Researcher: The target is a YcfA family protein from Hyphomicrobiales, and the site spans a helix, neighbouring strands and loops. The binder is an antibody Fv, numbered sequentially along each chain.

Target sequence: MPNLTAKELVRALERAGFVFQRQKGSHATFRHPETKRTTVVPFHSGDIKRPLLKMILLQAGLTEDDFVKFL

Starting Fv: VH: QVQLQQSGPRLVRPSQTLSLTCAISGDSISNIFNFWSWIRQSPSRGLEWLGRTNVEFPGLNKYAVSVESRITVNPDTSRNQFTLQLNSVTPEDTALYYCARLGGEEDEENHIDYWGQGTLVTVSS VL: QSALTQPASVSGSPGQSITISCTGTSSNIGGGYSVHWYQQHPDKAPKVLLYEDSKRASGVSSRFSGSKSGNTASLTISGLQAEDQADYHCQSRDDYGNDVFGGGTKLTVL

The two are predicted to dock like this:
Amino acid sequence: MPNLTAKELVRALERAGFVFQRQKGSHATFRHPETKRTTVVPFHSGDIKRPLLKMILLQAGLTEDDFVKFL
Amino acid sequence: QVQLQQSGPRLVRPSQTLSLTCAISGDSISNIFNFWSWIRQSPSRGLEWLGRTNVEFPGLNKYAVSVESRITVNPDTSRNQFTLQLNSVTPEDTALYYCARLGGEEDEENHIDYWGQGTLVTVSS
Amino acid sequence: QSALTQPASVSGSPGQSITISCTGTSSNIGGGYSVHWYQQHPDKAPKVLLYEDSKRASGVSSRFSGSKSGNTASLTISGLQAEDQADYHCQSRDDYGNDVFGGGTKLTVL
């Protein structure tokens, strides 16, 4: 799993079918309209730390193997 | 205090391109926490959302299906402004056009918190 | 056709309470998306009145209140005053990320 910026993570989530729903401060919520899963991405300029990336993917219902297909 | 100042021509002929500019003061167009939107208003359709853009997260840009094949929104970070272009207009595009900020305070969900003054654009021969 | 349905007009007398409804579907309001309300006086741009269903924007009187249940949001104005005469617009978001507006309600204060 490569290191990702928030921009790269957002693009991959959208390719996976997630839709940007709302923003509150520095946090953007994404939801998949079919699975109803939601996940929250912090908007920052640096790379997403690996533990945070794992939590974001878990909340999205995505495995790392599935997720890399959308990079 | 945030202000949105609109400019652009008010008469456009059918098949031409409608072009409007929104200049921002009191905020940066590159603020990652805000989106910049275009909305139009007509007696027959009321308020109609056209799209929203974020300079830092262009993957989150979204346009209304009704105009997505004809619309372009161009940021100009050096002038702190953004421009709507709507191609191939017809009389049905006659409306009062607004730019707007989709923003809020840290603990607020983003909502349209500032509106431009509006520009009435007539599409007519 | 607007994605959200509002009554075209509502009227009331000074001092009365009135309610303006905004009805969507399970893909927008009923899907749990927030509703925002905008007030628009004649020949003026809209301005935010309520956000996140019921929160008042800065400087908005407590006479304005909001609620939401199921597919319907409501704006209530108590103690109606002449300056409340305006158009009122509701707005939400849908499952596909579109911003959607109601058709607008003209409030007349008699």

Modeller: All structures and binding effects here are computed predictions, not laboratory measurements. I label binder residues heavy-chain or light-chain; the rest belong to the target. Each step is compared with the incumbent, the best design so far.

Researcher: How do heavy-chain G59K and E106V fare?

Modeller: They are predicted to weaken binding, so the start stays. Heavy-chain Gly59 only grazes target Glu14, whereas lysine forms a salt bridge with it. Heavy-chain position 106 remains at the fringe of Lys24 and Gly25. These contacts do not explain the loss.

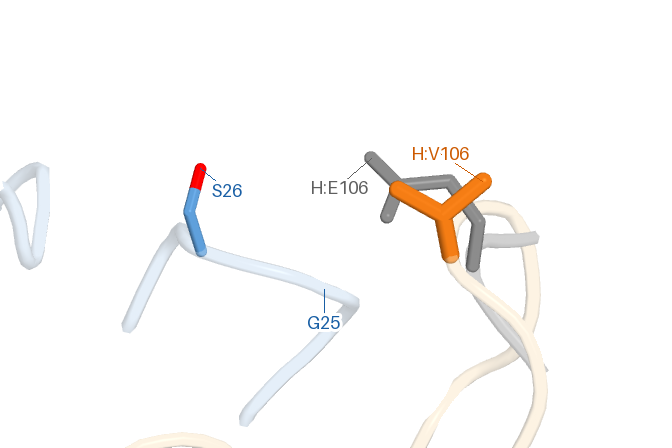
Heavy-chain E106V near target Gly25 and Ser26, with the old side chain gray, the new one orange and the target blue. Dashes in these pictures mark polar contacts in a single prediction; the description keeps to bonds found in a majority of the models.

Researcher: What about heavy-chain N110L with light-chain G97L?

Modeller: The calculation strongly disfavors the pair, which is dropped. Heavy-chain Asn110 rests against Gln23 and pairs with its backbone, while light-chain Gly97 skims Val19 and Phe20. The variant cannot be placed reliably, so its contacts are unknown; there may be little room beside the glycine.

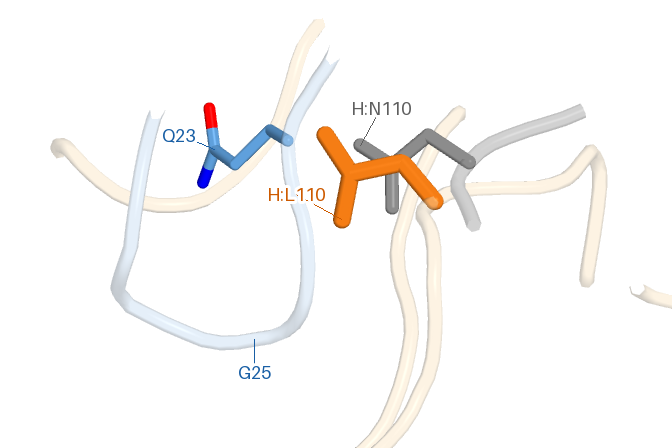
Heavy-chain N110L with target Gln23 and Gly25.

Researcher: And heavy-chain F33R with E106H?

Modeller: These are predicted to strengthen binding, and both enter the incumbent. In CDR-H1, the phenylalanine lies against Gly25 and Ser26; arginine keeps the Gly25 packing and adds backbone-mediated hydrogen bonds with Gln23 and Gly25. In CDR-H3, histidine pairs backbone to backbone with Gly25, which the glutamate only brushes. Light-chain Tyr96 leaves Pro33. The added bonds may explain the gain, but neither substitution is isolated.

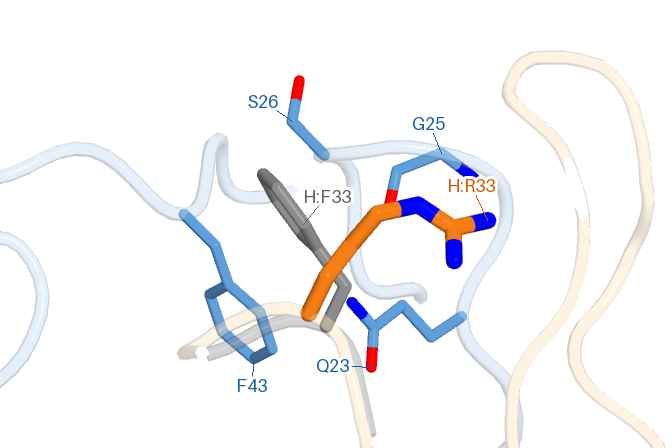
Heavy-chain F33R with target Gln23, Gly25, Ser26 and Phe43.

Researcher: What happens with heavy-chain L60K and light-chain G97V?

Modeller: The variant scores far below the incumbent and is set aside. Heavy-chain Leu60 sits on a hydrophobic patch of Val10, Phe20, Phe30 and Phe43. No dependable pose emerges for the variant. Burying a charge there could be costly, as could enlarging light-chain Gly97.

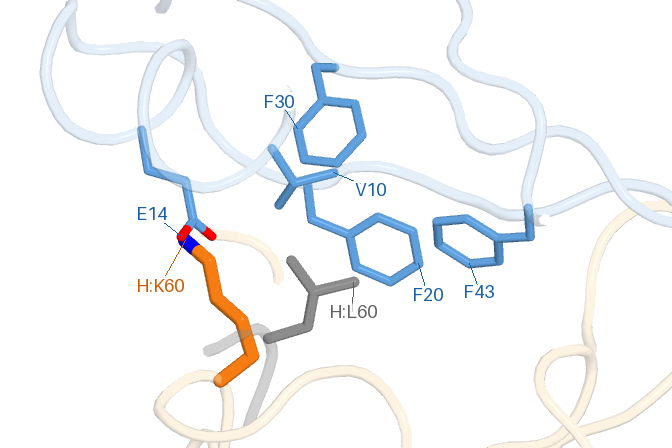
Heavy-chain L60K laid onto the earlier pose, with target Val10, Glu14, Phe20, Phe30 and Phe43.

Researcher: How does heavy-chain G59S do alone?

Modeller: It is predicted to stabilize the complex and is carried forward. Where glycine hardly reaches the target helix, serine hydrogen-bonds to Glu14. A small hydroxyl probably suits that carboxylate. Lysine also reaches it, but that earlier result includes another substitution.

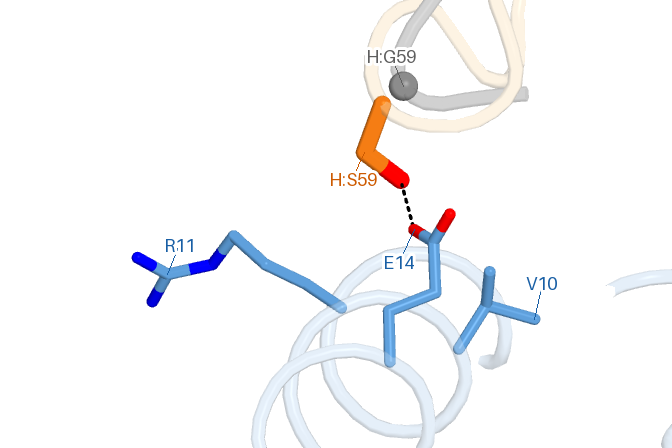
Heavy-chain G59S beside target Val10, Arg11 and Glu14.

Researcher: What of heavy-chain I32V with L60Q?

Modeller: Binding is predicted to weaken greatly, so neither stays. Valine keeps the isoleucine's contact with Phe43 and adds a backbone hydrogen bond to Gln23. Glutamine bonds to Glu14 and retains Phe30, but gives up the leucine's packing against Val10, Phe20 and Phe43. Heavy-chain Ser59 loses its Glu14 bond, and heavy-chain Phe57 loses Val10. Poorer coverage of the hydrophobic patch is a likely cause.

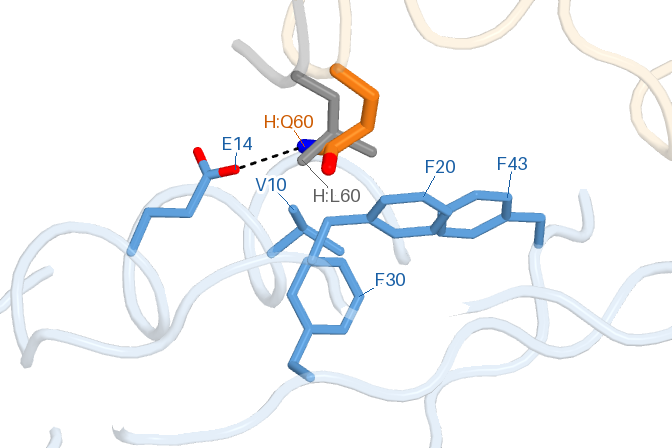
Heavy-chain L60Q with target Val10, Glu14, Phe20, Phe30 and Phe43.

Researcher: And heavy-chain H106Q with light-chain Y33V?

Modeller: They score about level with the incumbent, which stays. Glutamine makes a backbone bond with Gly25, which the histidine now only skirts. Valine loses the tyrosine's hydrogen bond and packing with Gln21. The effects may cancel, or both may be small.

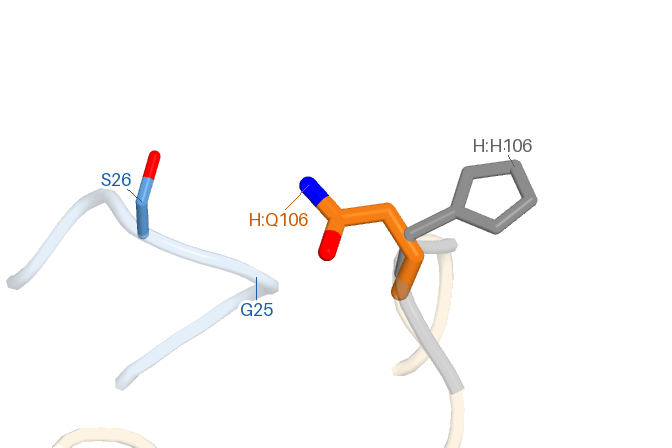
Heavy-chain H106Q near target Gly25 and Ser26.

Researcher: How about heavy-chain L60Y and E109P?

Modeller: They are predicted to destabilize the complex severely and are discarded. The leucine covers the hydrophobic patch and the glutamate leans on Arg22, but the variant's placement is uncertain. Tyrosine may be too bulky, or proline may distort CDR-H3.

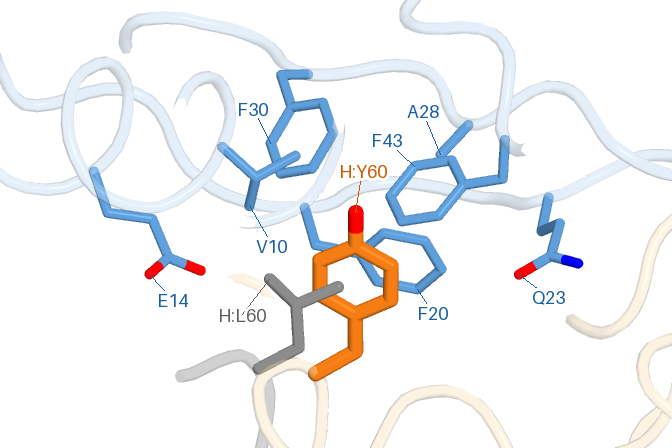
Heavy-chain L60Y among target residues including Val10, Phe20, Phe30 and Phe43.

Researcher: What do heavy-chain I32L and L60P give?

Modeller: Predicted binding is essentially unchanged, and the incumbent holds. Heavy-chain Leu32 keeps Phe43 and adds Ser26 and a backbone bond to Gln23. Proline has no stable contact with the patch, but heavy-chain Phe57 picks up Phe20 and Phe30 while leaving Ala6 and Lys7. That ring may compensate for the missing leucine.

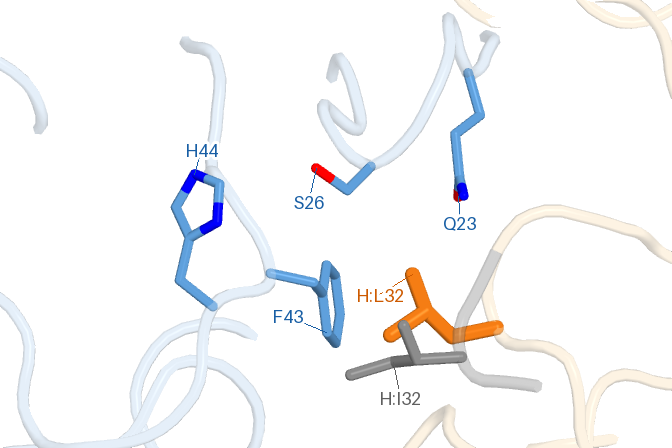
Heavy-chain I32L with target Gln23, Ser26, Phe43 and His44.

Researcher: And heavy-chain N54L with I112F?

Modeller: The calculation favors them, and both join the incumbent. Neither original residue steadily contacts the target; afterwards, the leucine just grazes Phe43 and the phenylalanine still has no lasting contact. Elsewhere, heavy-chain Arg52 takes over Phe20 from heavy-chain Leu60, heavy-chain Ile32 gains a backbone bond to Gln23, and light-chain Lys55 is no longer close to the like-charged Lys24. The benefit may be indirect, through loop positioning.

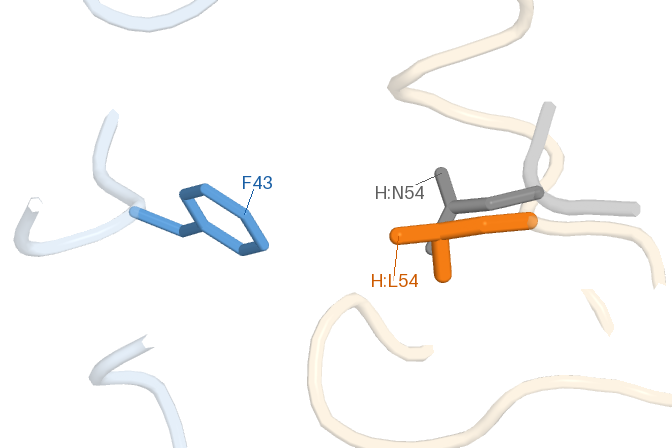
Heavy-chain N54L near target Phe43.

Researcher: What follows from heavy-chain I32H and R33K?

Modeller: They score below the incumbent and are not kept. Histidine preserves the isoleucine's contacts and adds hydrogen bonds to Ser26 and the Phe43 backbone. Lysine keeps the arginine's Gly25 contact but loses Ser26, and light-chain Arg93 comes off Phe20. Perhaps the new bonds do not repay the cost of burying a polar ring beside Phe43.

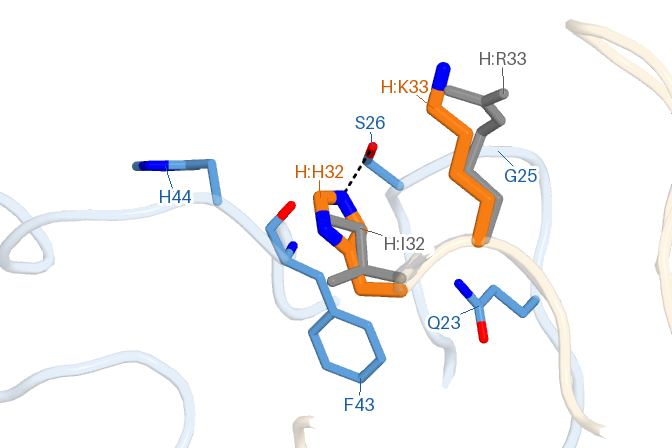
Heavy-chain I32H and R33K with target Gln23, Gly25, Ser26, Phe43 and His44.

Researcher: What about heavy-chain R33F with light-chain Y33N?

Modeller: The calculation finds little difference, leaving the incumbent in place. Phenylalanine covers Gly25 and Ser26 as arginine does. Asparagine trades the tyrosine's Gln21 packing and Arg31 bond for a Gln21 bond, while light-chain Gly31 gains a backbone bond to target Arg31. Heavy-chain Arg33 therefore seems replaceable in this setting.

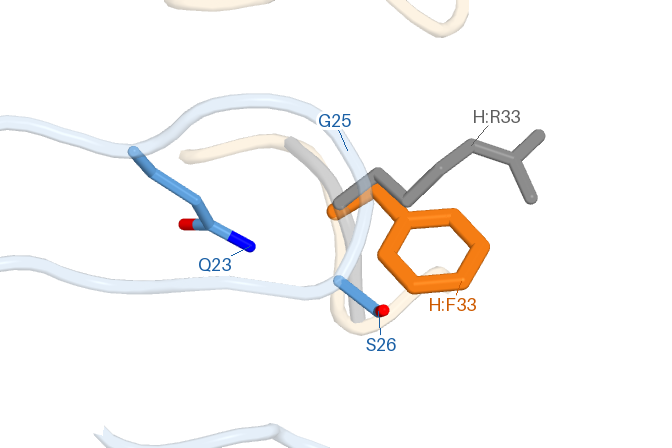
Heavy-chain R33F beside target Gln23, Gly25 and Ser26.

Researcher: How do heavy-chain F35M and light-chain G31Y compare?

Modeller: They are heavily disfavored by the calculation and dropped. Methionine still meets Phe20, though without an aromatic ring. The new tyrosine packs against target Arg31, which glycine scarcely reaches, and bonds to it through its backbone, while light-chain Tyr33 loses its own Arg31 bond. Either lost aromatic packing or crowding in CDR-L1 could be responsible.

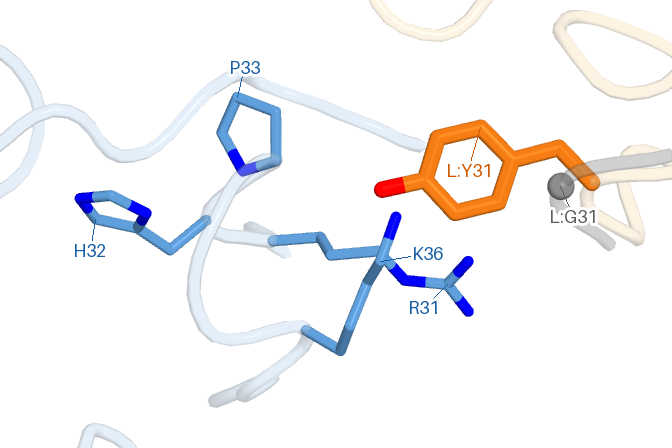
Light-chain G31Y with target Arg31, His32, Pro33 and Lys36.

Researcher: And light-chain R93K with D95F?

Modeller: This pair is predicted to destabilize the complex, so the incumbent remains. The arginine contacts Phe20 and bonds to the Gln21 backbone; lysine merely rests against Gln21. Phenylalanine keeps the aspartate's Pro33 contact but cannot form its salt bridge with Arg31. Losing these polar links plausibly explains the result.

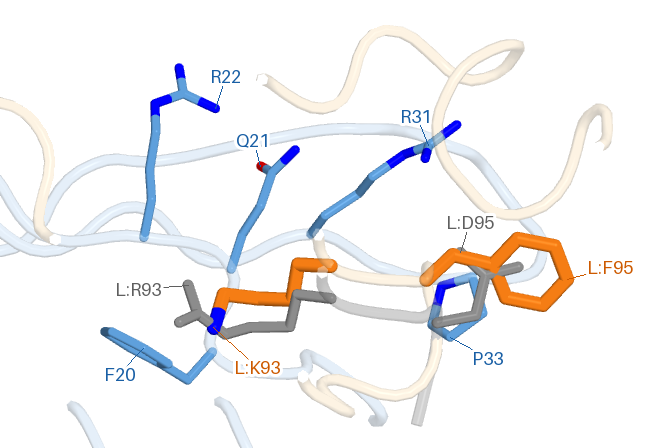
Light-chain R93K and D95F with target Phe20, Gln21, Arg22, Arg31 and Pro33.

Researcher: What does heavy-chain E108R do?

Modeller: It scores on a par with the incumbent and is not adopted. Both side chains only brush Gln23, Lys24 and Gly25, probably too loosely for the charge reversal to matter.

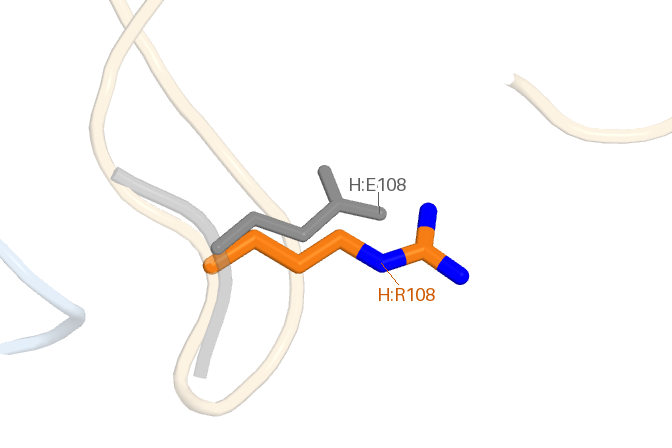
Heavy-chain E108R, with no target residue close enough to draw.

Researcher: And heavy-chain F57M?

Modeller: Predicted binding stays about the same, and phenylalanine is retained. The ring touches Ala6, Lys7, Val10 and Phe43; methionine keeps Lys7 and Phe43. Heavy-chain Glu56 loses its backbone bond to Lys7, while heavy-chain Leu60 regains Phe20. Another hydrophobic side chain apparently suffices here.

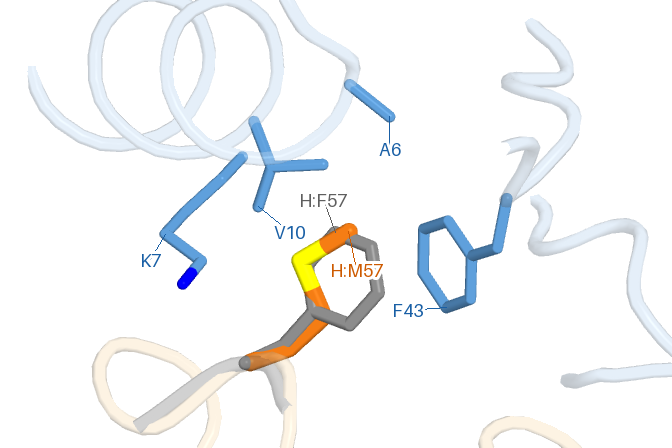
Heavy-chain F57M with target Ala6, Lys7, Val10 and Phe43.

Researcher: How about heavy-chain E108K with light-chain R93M?

Modeller: They are predicted to weaken binding and are left out. Lysine is as peripheral as the glutamate. Methionine lies against Phe20 and Gln21 but lacks the arginine's bond to the Gln21 backbone. Both variants replacing light-chain Arg93 lose that bond and score lower, which suggests it matters, although neither isolates it.

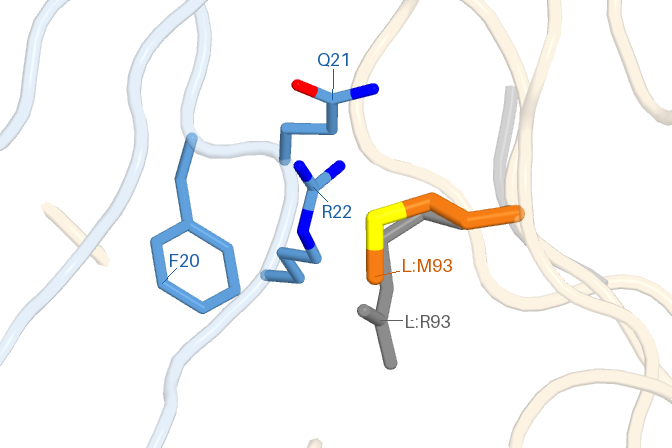
Light-chain R93M with target Phe20, Gln21 and Arg22.

Researcher: Which design ranks highest overall?

Modeller: The one carrying heavy-chain F33R, N54L, G59S, E106H and I112F, with the light chain unchanged. It scores far above the start, and its interface is confidently predicted.

Its sequence is: VH: QVQLQQSGPRLVRPSQTLSLTCAISGDSISNIRNFWSWIRQSPSRGLEWLGRTLVEFPSLNKYAVSVESRITVNPDTSRNQFTLQLNSVTPEDTALYYCARLGGEHDEENHFDYWGQGTLVTVSS VL: QSALTQPASVSGSPGQSITISCTGTSSNIGGGYSVHWYQQHPDKAPKVLLYEDSKRASGVSSRFSGSKSGNTASLTISGLQAEDQADYHCQSRDDYGNDVFGGGTKLTVL

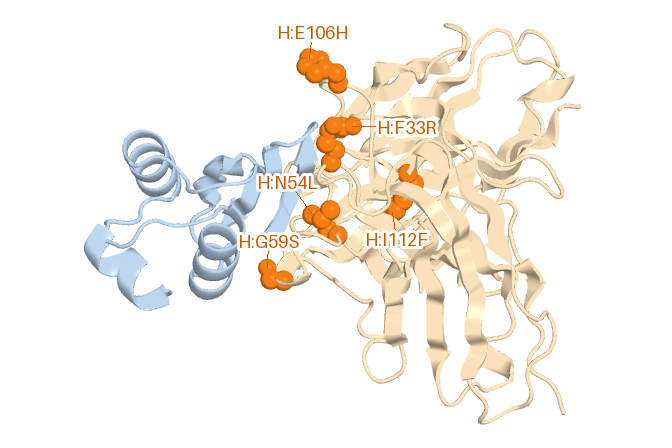
The whole final complex, with the target pale blue, the binder pale orange and side chains that differ from the start as orange spheres.

Researcher: What does this target want from a binder?

Modeller: The predictions favor hydrophobic cover over Val10, Phe20, Phe30 and Phe43, supplied by heavy-chain Ile32, Phe35, Phe57 and Leu60. Methionine is tolerated at heavy-chain position 57. Beside that patch, they favor a small hydrogen-bonding residue, heavy-chain Ser59, facing Glu14; this is the only gain traced to a single substitution. Heavy-chain Leu54 and Phe112 are favored together, perhaps as support for the loops.

Along the strands, the preferred design makes polar links: heavy-chain Asn110 to the Gln23 backbone, light-chain Arg93 to the Gln21 backbone, and acidic light-chain Asp95 to Arg31. Heavy-chain position 108 and light-chain position 33 appear more permissive.

The calculations argue against lysine, glutamine or tyrosine at heavy-chain position 60, although proline is tolerated in a variant where a neighbouring ring covers the patch. They also disfavor enlarging light-chain Gly97, removing those polar links, and combining heavy-chain F35M with light-chain G31Y. All these cautions rest on paired substitutions, so each is less certain for a single position.